Recognition of ribosomal protein bS6 by a nanobody

An exposed β-sheet poses a mixed chemical problem: a partner must cover its nonpolar side chains while compensating nearby polar groups for the water they lose. Such was the site on small ribosomal subunit protein bS6 from Bacillota, where aliphatic and aromatic residues lay among charged ones.

Target sequence: MNKYEVMFIAKPLEEAEVDPIVELVSNLLTKNGCTIEKVDRWGKRHLAYPVKKQADGYYVLINFEGEPDVIKEIDRVIKIHDTILKHLIVKIDE

Starting nanobody (VHH): EVQLVESGGGLVKPGGSLRLSCAASGFTISDYSMAWFRQAPGKEREFVSAIRRSGRTYYADSVKGRFTISRDNAKNSLYLQMNSLRAEDTAVYYCAASPLSFLNDENVFAAVWGQGTLVTVSS

Here is the predicted structure of the unmutated complex.
């Protein structure tokens, strides 16, 4: 088990419309045997450059633990959802 | 409530030095990765230097050996010491922060930005 973080930027929707996106990513993690440590919603922010024609995005950070062999599948599944503008998975070295 | 405020920019001759400061409020900088970016007129914003939450630093090749990033957790502030300045260092310098443990040159993952401070290197 390694410690990871994923930041994803969703379309700049209202909180109630972001909830299912957060749940989708959270369920993806737990289905792959990951343990979620923290979900931190940073909210709507102006993007440094437009992504998929959006000028703003909704930023979410999830800290989790998981086996390294599932990270590629998690990355692939997040990438195909069009409500998620960008994401990045980082291994935490402490 | 979450804010970054840059200061210390100005006009300096080639070969000179400046020290940029970035004061953070609304969050504790030691829990975040932080970086400096810069944008010259007519160019894209580019990565300058970063400091991870762990304190490990790294630099763009164009500034290695001349610029030093540092932070003071007690003052909740980030710094950029710029030495041996060149005309090509002329830009607006931006402080950025991310809850990710690491900021790379992909600046969209910086969640907090300052408004920038202008550095002009000219004879």
């Amino acid at each position: 088990m390694n410690k990871y973080e994923v930041m994803f930027i969703a379309k700049p929707l209202e909180e109630a419309e972001v909830d299912p996106i957060v749940e989708l990513v959270s369920n993806l993690l737990t289905k792959n045997g990951c343990t979620i440590e923290k979900v931190d919603r940073w909210g709507k922010r102006h993007l440094a450059y437009p992504v998929k024609k959006q000028a703003d995005g909704y930023y979410v950070l999830i800290n989790f633990e998981g086996e390294p062999d599932v990270i590629k599948e998690i990355d692939r599944v997040i990438k195909i959802h069009d409500t998620i503008l960008k994401h990045l998975i980082v291994k935490i070295d402490e | 409530e979450v804010q970054l405020v840059e200061s210390g920019g100005g006009l300096v001759k080639p070969g000179g030095s400046l020290r940029l400061s970035c004061a953070a409020s609304g969050f504790t900088i030691s829990d975040y990765s932080m970086a400096w970016f810069r944008q010259a007129p007519g160019k894209e914003r580019e990565f300058v230097s970063a400091i991870r939450r762990s304190g490990r630093t790294y630099y763009a090749d164009s500034v290695k050996g001349r610029f030093t990033i540092s932070r003071d957790n007690a003052k909740n502030s980030l710094y950029l010491q710029m030495n041996s300045l060149r005309a090509e260092d002329t830009a607006v310098y931006y402080c950025a922060a991310s809850p990710l443990s690491f900021l790379n040159d992909e600046n969209v993952f910086a969640a907090v930005w300052g408004q920038g401070t202008l550095v002009t290197v000219s004879s």

Both chains are numbered sequentially, without an antibody numbering scheme. All structures and binding effects described here came from computational prediction, and none was measured at the bench.

Initially, the binder's CDR3 lay across the sheet, while Tyr32 in CDR1 met target Trp42 and Arg53 in CDR2 formed a salt bridge with target Glu5. Each variant was built from, and compared with, the best design so far, called the reference.

1. F109Q, in CDR3, was predicted to destabilize the complex. The phenylalanine had covered target Met7, Ile9, Lys86, His87 and Leu88, whereas the variant could not be placed reliably. A polar amide was probably a poor substitute for a ring on this largely nonpolar patch.

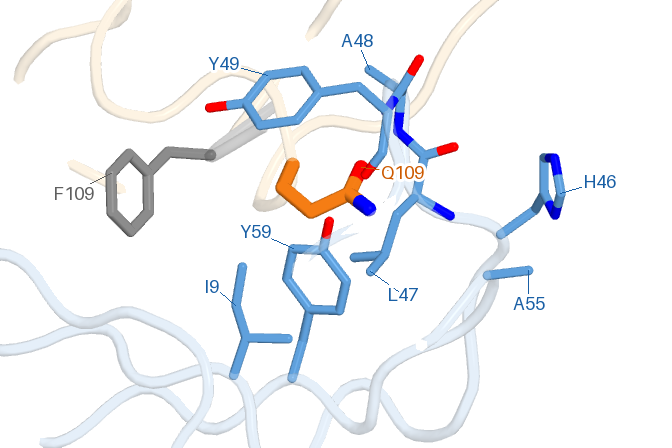
F109Q laid onto the reference pose, with the old side chain gray, the new one orange and target residues, including Ile9, Tyr49 and Tyr59, blue. Dashes in these pictures mark polar contacts in a single prediction; some don't hold up in repeat predictions, and the text doesn't count them.

2. With S101K, in CDR3, predicted binding was weaker. Serine had hydrogen-bonded to target Glu5 through both backbone and side chain; lysine left the binding mode uncertain. A small hydroxyl apparently suited the position better than a long chain of complementary charge.

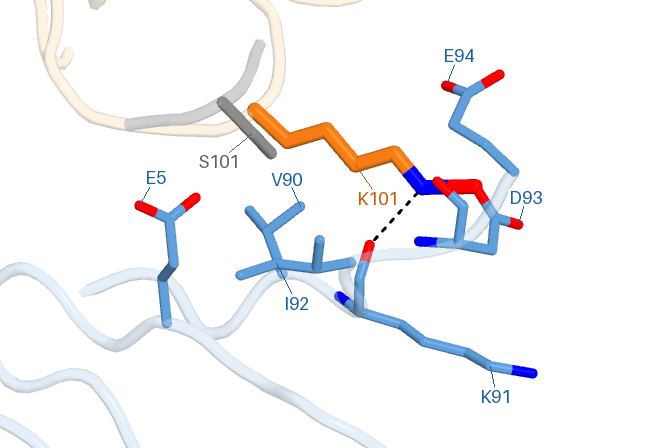
S101K with target Glu5 and the stretch from Val90 to Glu94.

3. N104S, in CDR3, left predicted binding essentially unchanged and was not kept. Asparagine had only grazed target Leu88, and serine made no persistent contact, so there was probably little to lose.

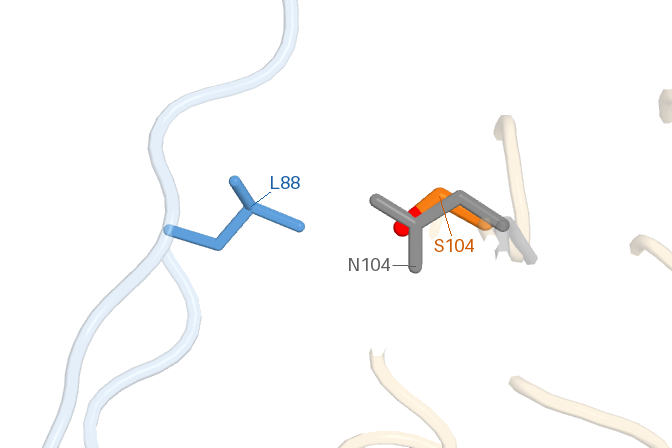
N104S beside target Leu88.

4. R53L+S98L+P99G was predicted to destabilize the complex. In the reference, binder Arg53 paired with target Glu5, while in CDR3 Ser98 brushed target Met7 and Pro99 rested on target Met7, Trp42 and Leu61. The variant had no dependable pose. Lost charge, added bulk or a more flexible loop could each have been responsible.

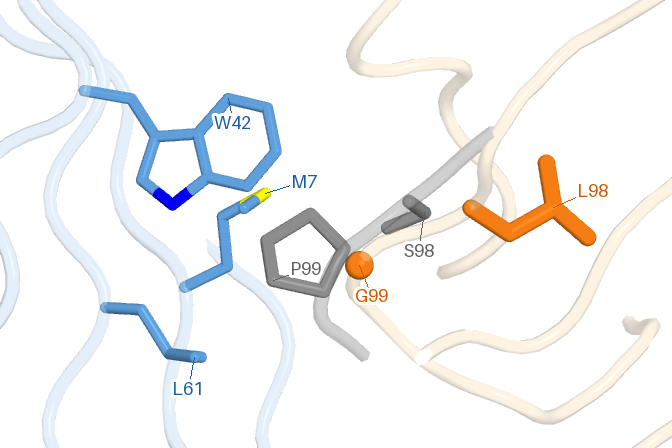
P99G and S98L laid onto the reference pose, near target Met7, Trp42 and Leu61.

5. E106D+V108I, both in CDR3, was predicted to stabilize the complex and became the reference. Aspartate retained glutamate's hydrogen bond to target Tyr49 and salt bridge with target Lys86, and also packed against that tyrosine. Isoleucine, like valine, contacted target Ile9, Leu47, Tyr49 and Lys86 and made a backbone hydrogen bond to target Tyr59. The shorter acid or the extra carbon may have improved the fit, but their effects were not separated.

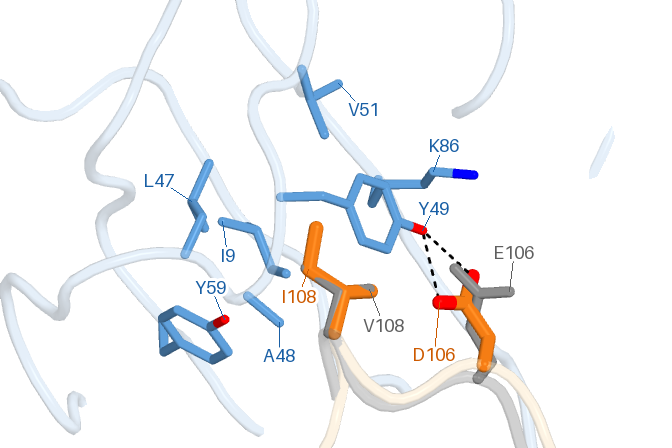
V108I and E106D among target Ile9, Leu47, Tyr49, Tyr59 and Lys86.

6. I108W made predicted binding much weaker. Isoleucine had nestled among target Ile9, Leu47, Tyr49 and Lys86, and no convincing arrangement emerged with tryptophan. The indole was probably too large for this space.

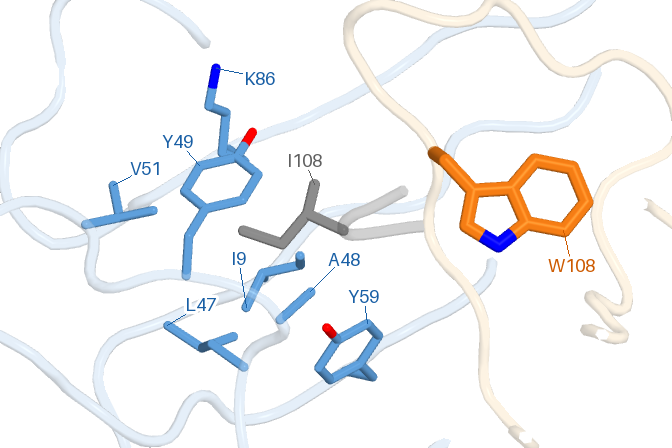
I108W laid onto the reference pose, among target Ile9, Leu47, Tyr49 and Lys86.

7. P99K+N104T+F109L was predicted to destabilize the complex severely. Binder Pro99 and Phe109 had both packed around target Met7, while binder Asn104 was peripheral. The variant's contacts could not be assigned with confidence. Disrupted nonpolar packing was a plausible cause, although no single mutation could be blamed.

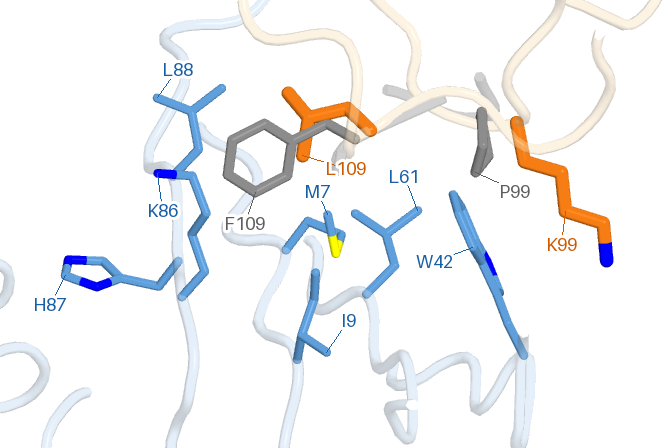
F109L and P99K with target Met7, Ile9, Trp42, Leu61 and Leu88.

8. With Y32F, in CDR1, predicted binding was stronger, and the mutation was carried forward. Both rings lay against target Trp42, so the contacts did not explain the gain. Removing the hydroxyl may have lowered the cost of shedding water.

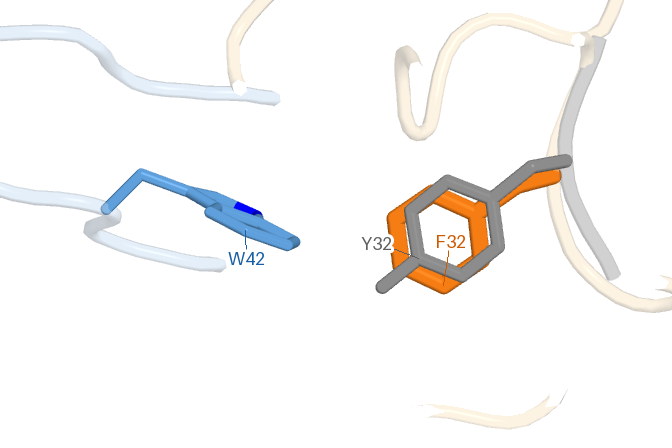
Y32F beside target Trp42.

9. S101R weakened predicted binding. Arginine kept the backbone hydrogen bond to target Glu5 and lay against target Glu5 and Ile92, but lacked serine's side-chain hydrogen bond. Binder Arg53 also lost its salt bridge, and binder Ala111 its backbone hydrogen bond to target Arg45. As with lysine, a long cation seemed unable to replace a compact polar contact.

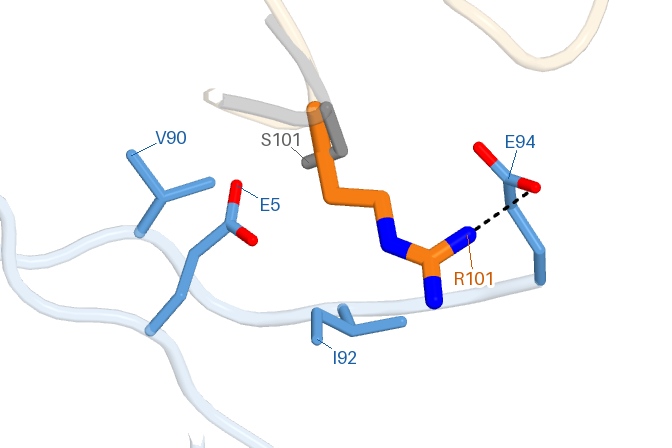
S101R with target Glu5, Val90, Ile92 and Glu94.

10. F109V was predicted to destabilize the complex greatly. The ring's broad contact, from target Met7 and Ile9 across to Leu88, gave way to an unresolved binding mode. Since valine is also nonpolar, size and shape appeared to matter as well.

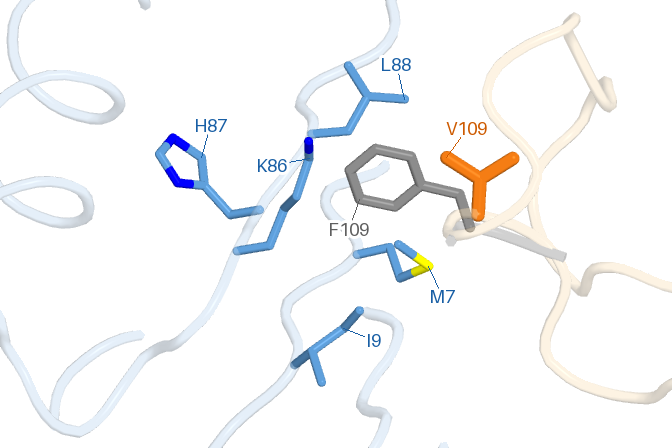
F109V with target Met7, Ile9, Lys86, His87 and Leu88.

11. F102V, in CDR3, strengthened predicted binding and entered the reference. Phenylalanine had only skimmed target Glu5 and Val90, whereas valine packed against the latter. The compact, β-branched side chain probably sat more comfortably beside the strand.

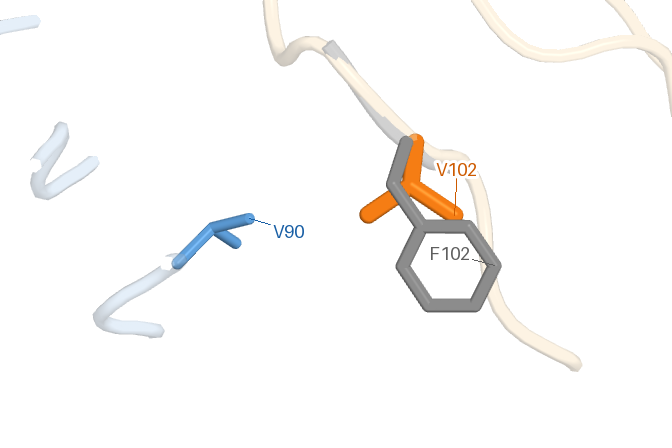
F102V beside target Val90.

12. With L100Y+D106W, both in CDR3, predicted binding was much weaker. Leucine had contacted target Glu5, Met7 and Leu61, and aspartate had hydrogen-bonded to target Tyr49. No trustworthy placement was found for the variant. Either aromatic replacement could have crowded the interface.

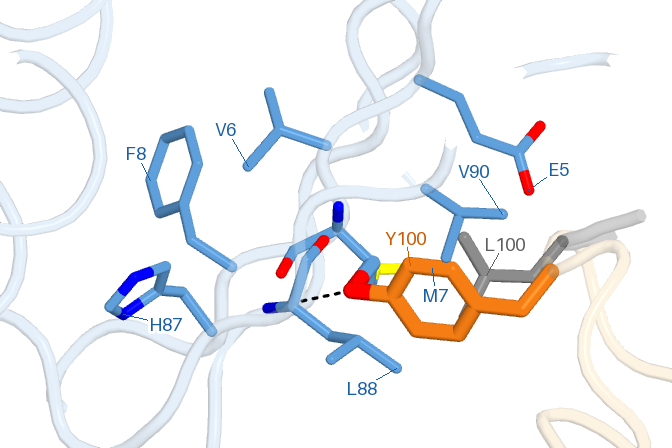
L100Y near target Glu5, Met7, Leu88 and Val90.

13. A111Q, in CDR3, was predicted to destabilize the complex. Alanine had touched target Trp42 and made a backbone hydrogen bond to target Arg45. Glutamine reached target Trp42, Arg45 and Tyr59, with a side-chain hydrogen bond to the arginine instead. Binder Arg52 gained a salt bridge with target Asp93, but binder Phe109 withdrew from target Ile9 and Lys86, a loss that may have outweighed the additions.

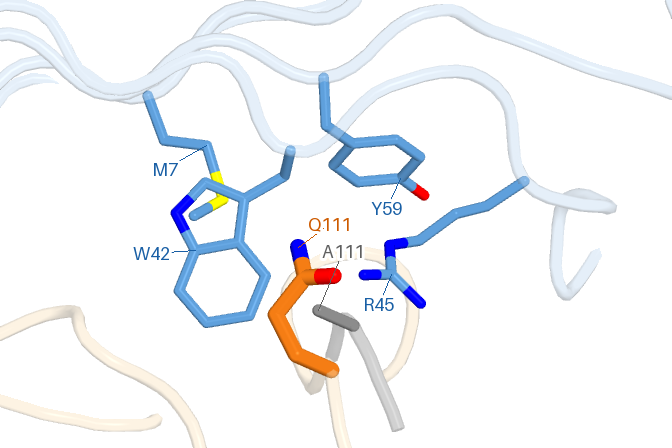
A111Q with target Met7, Trp42, Arg45 and Tyr59.

14. A111V was predicted to stabilize the complex and was retained. Valine preserved the backbone hydrogen bond and extended packing from target Trp42 to Met7, Arg45 and Tyr59, although binder Ile108 lost contact with target Lys86. A modest nonpolar enlargement apparently filled the space without disturbing binder Phe109 as glutamine had.

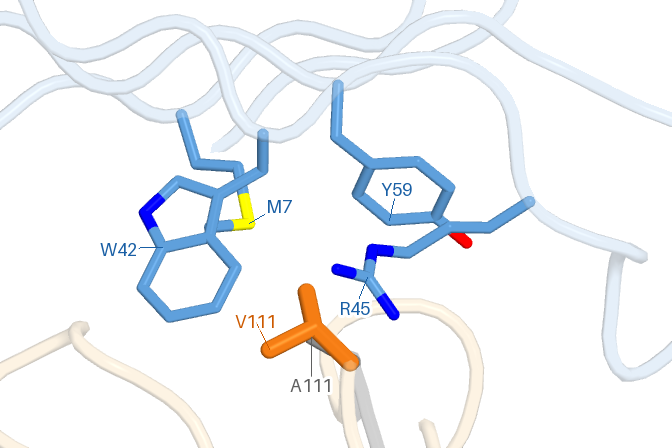
A111V with target Met7, Trp42, Arg45 and Tyr59.

15. I29F, in CDR1, gave weaker predicted binding. Neither residue contacted the target consistently, so the interface offered no explanation. An indirect effect on loop shape was possible.

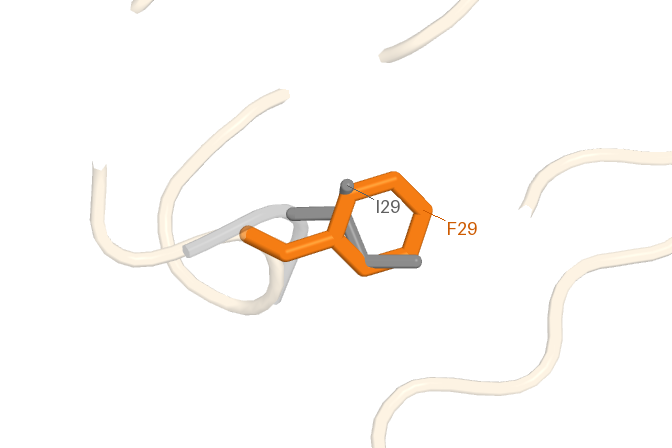
I29F, with no target residue close enough to be drawn.

16. S98F was predicted to destabilize the complex. Serine's marginal contact with target Met7 disappeared, and the ring found no lasting partner. Binder Asp106 regained a salt bridge with target Lys86 that had lapsed earlier. These changes did not account for the outcome, though the added bulk may have strained CDR3.

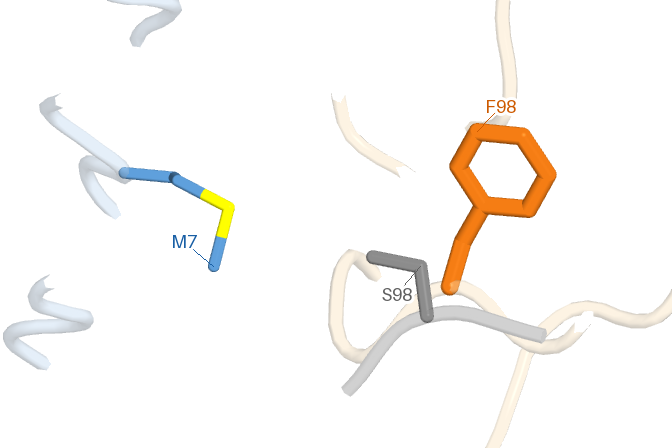
S98F near target Met7.

17. With R52S+L103A+N107A, spanning CDR2 and CDR3, predicted binding was stronger, and all three mutations were adopted. Binder positions 52 and 103 had no stable target contact before or after, while position 107 went from grazing target Ala48 and Tyr49 to grazing only Ala48. Elsewhere, binder Val102 gained a backbone hydrogen bond to target Glu5, and binder Ile108 again met target Lys86. Binder Arg53 lost its salt bridge, and binder Val111 its contact with target Met7. Together, the smaller side chains may have let the loops settle differently.

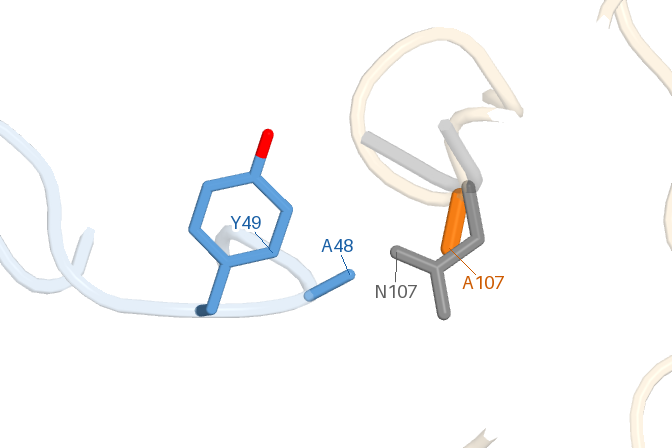
N107A beside target Ala48 and Tyr49.

18. S54D, in CDR2, made no appreciable difference to predicted binding, and the reference stood. Neither serine nor aspartate engaged the target steadily, consistent with a position outside the interface.

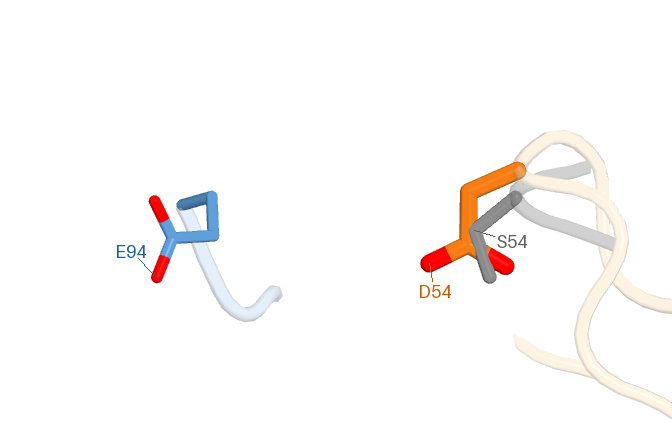
S54D with target Glu94.

19. L100V+F109T was predicted to destabilize the complex. Binder position 100 shifted from target Glu5 and Met7 to Met7, Leu88 and Val90, while threonine kept only target Met7 among the ring's former partners. Binder Pro99 also left that methionine, and binder Val102 lost its backbone hydrogen bond. Reduced coverage at position 109 was a likely contributor, although the valine's share remained unknown.

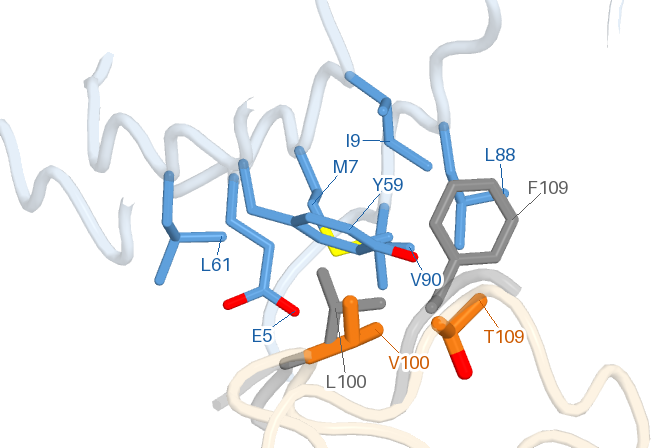
F109T and L100V with target Glu5, Met7, Ile9, Leu88 and Val90.

The best design was variant 17, which carried Y32F+R52S+F102V+L103A+E106D+N107A+V108I+A111V. Its predicted binding was much stronger than that of the starting nanobody, and its interface was modelled with confidence.

Final sequence: EVQLVESGGGLVKPGGSLRLSCAASGFTISDFSMAWFRQAPGKEREFVSAISRSGRTYYADSVKGRFTISRDNAKNSLYLQMNSLRAEDTAVYYCAASPLSVANDDAIFAVVWGQGTLVTVSS

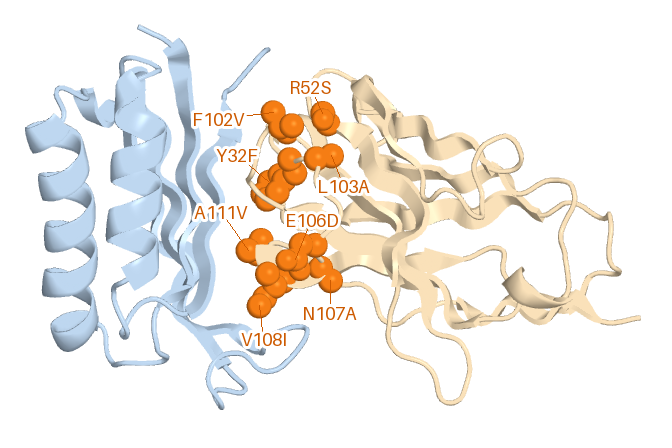
The final complex, with the target pale blue, the binder pale orange and side chains that differ from the start as orange spheres.

Overall, the predictions favored a CDR3 that covered the sheet with closely fitted nonpolar residues: Pro99 and Leu100 around target Met7, Ile108 between target Ile9, Leu47 and Tyr49, and the Phe109 ring reaching from target Met7 to Leu88. Valine suited binder position 102, against target Val90, and position 111, which shared target Trp42 with binder Phe32. The preferred polar partners were short: binder Ser101 for target Glu5 and binder Asp106 for target Tyr49, supported by backbone hydrogen bonds to target Glu5, Arg45 and Tyr59. On the binder, the predictions disfavored long cations at 101, glutamine at 111, bulky aromatics at 29, 98 and 108, and every tested replacement of Phe109.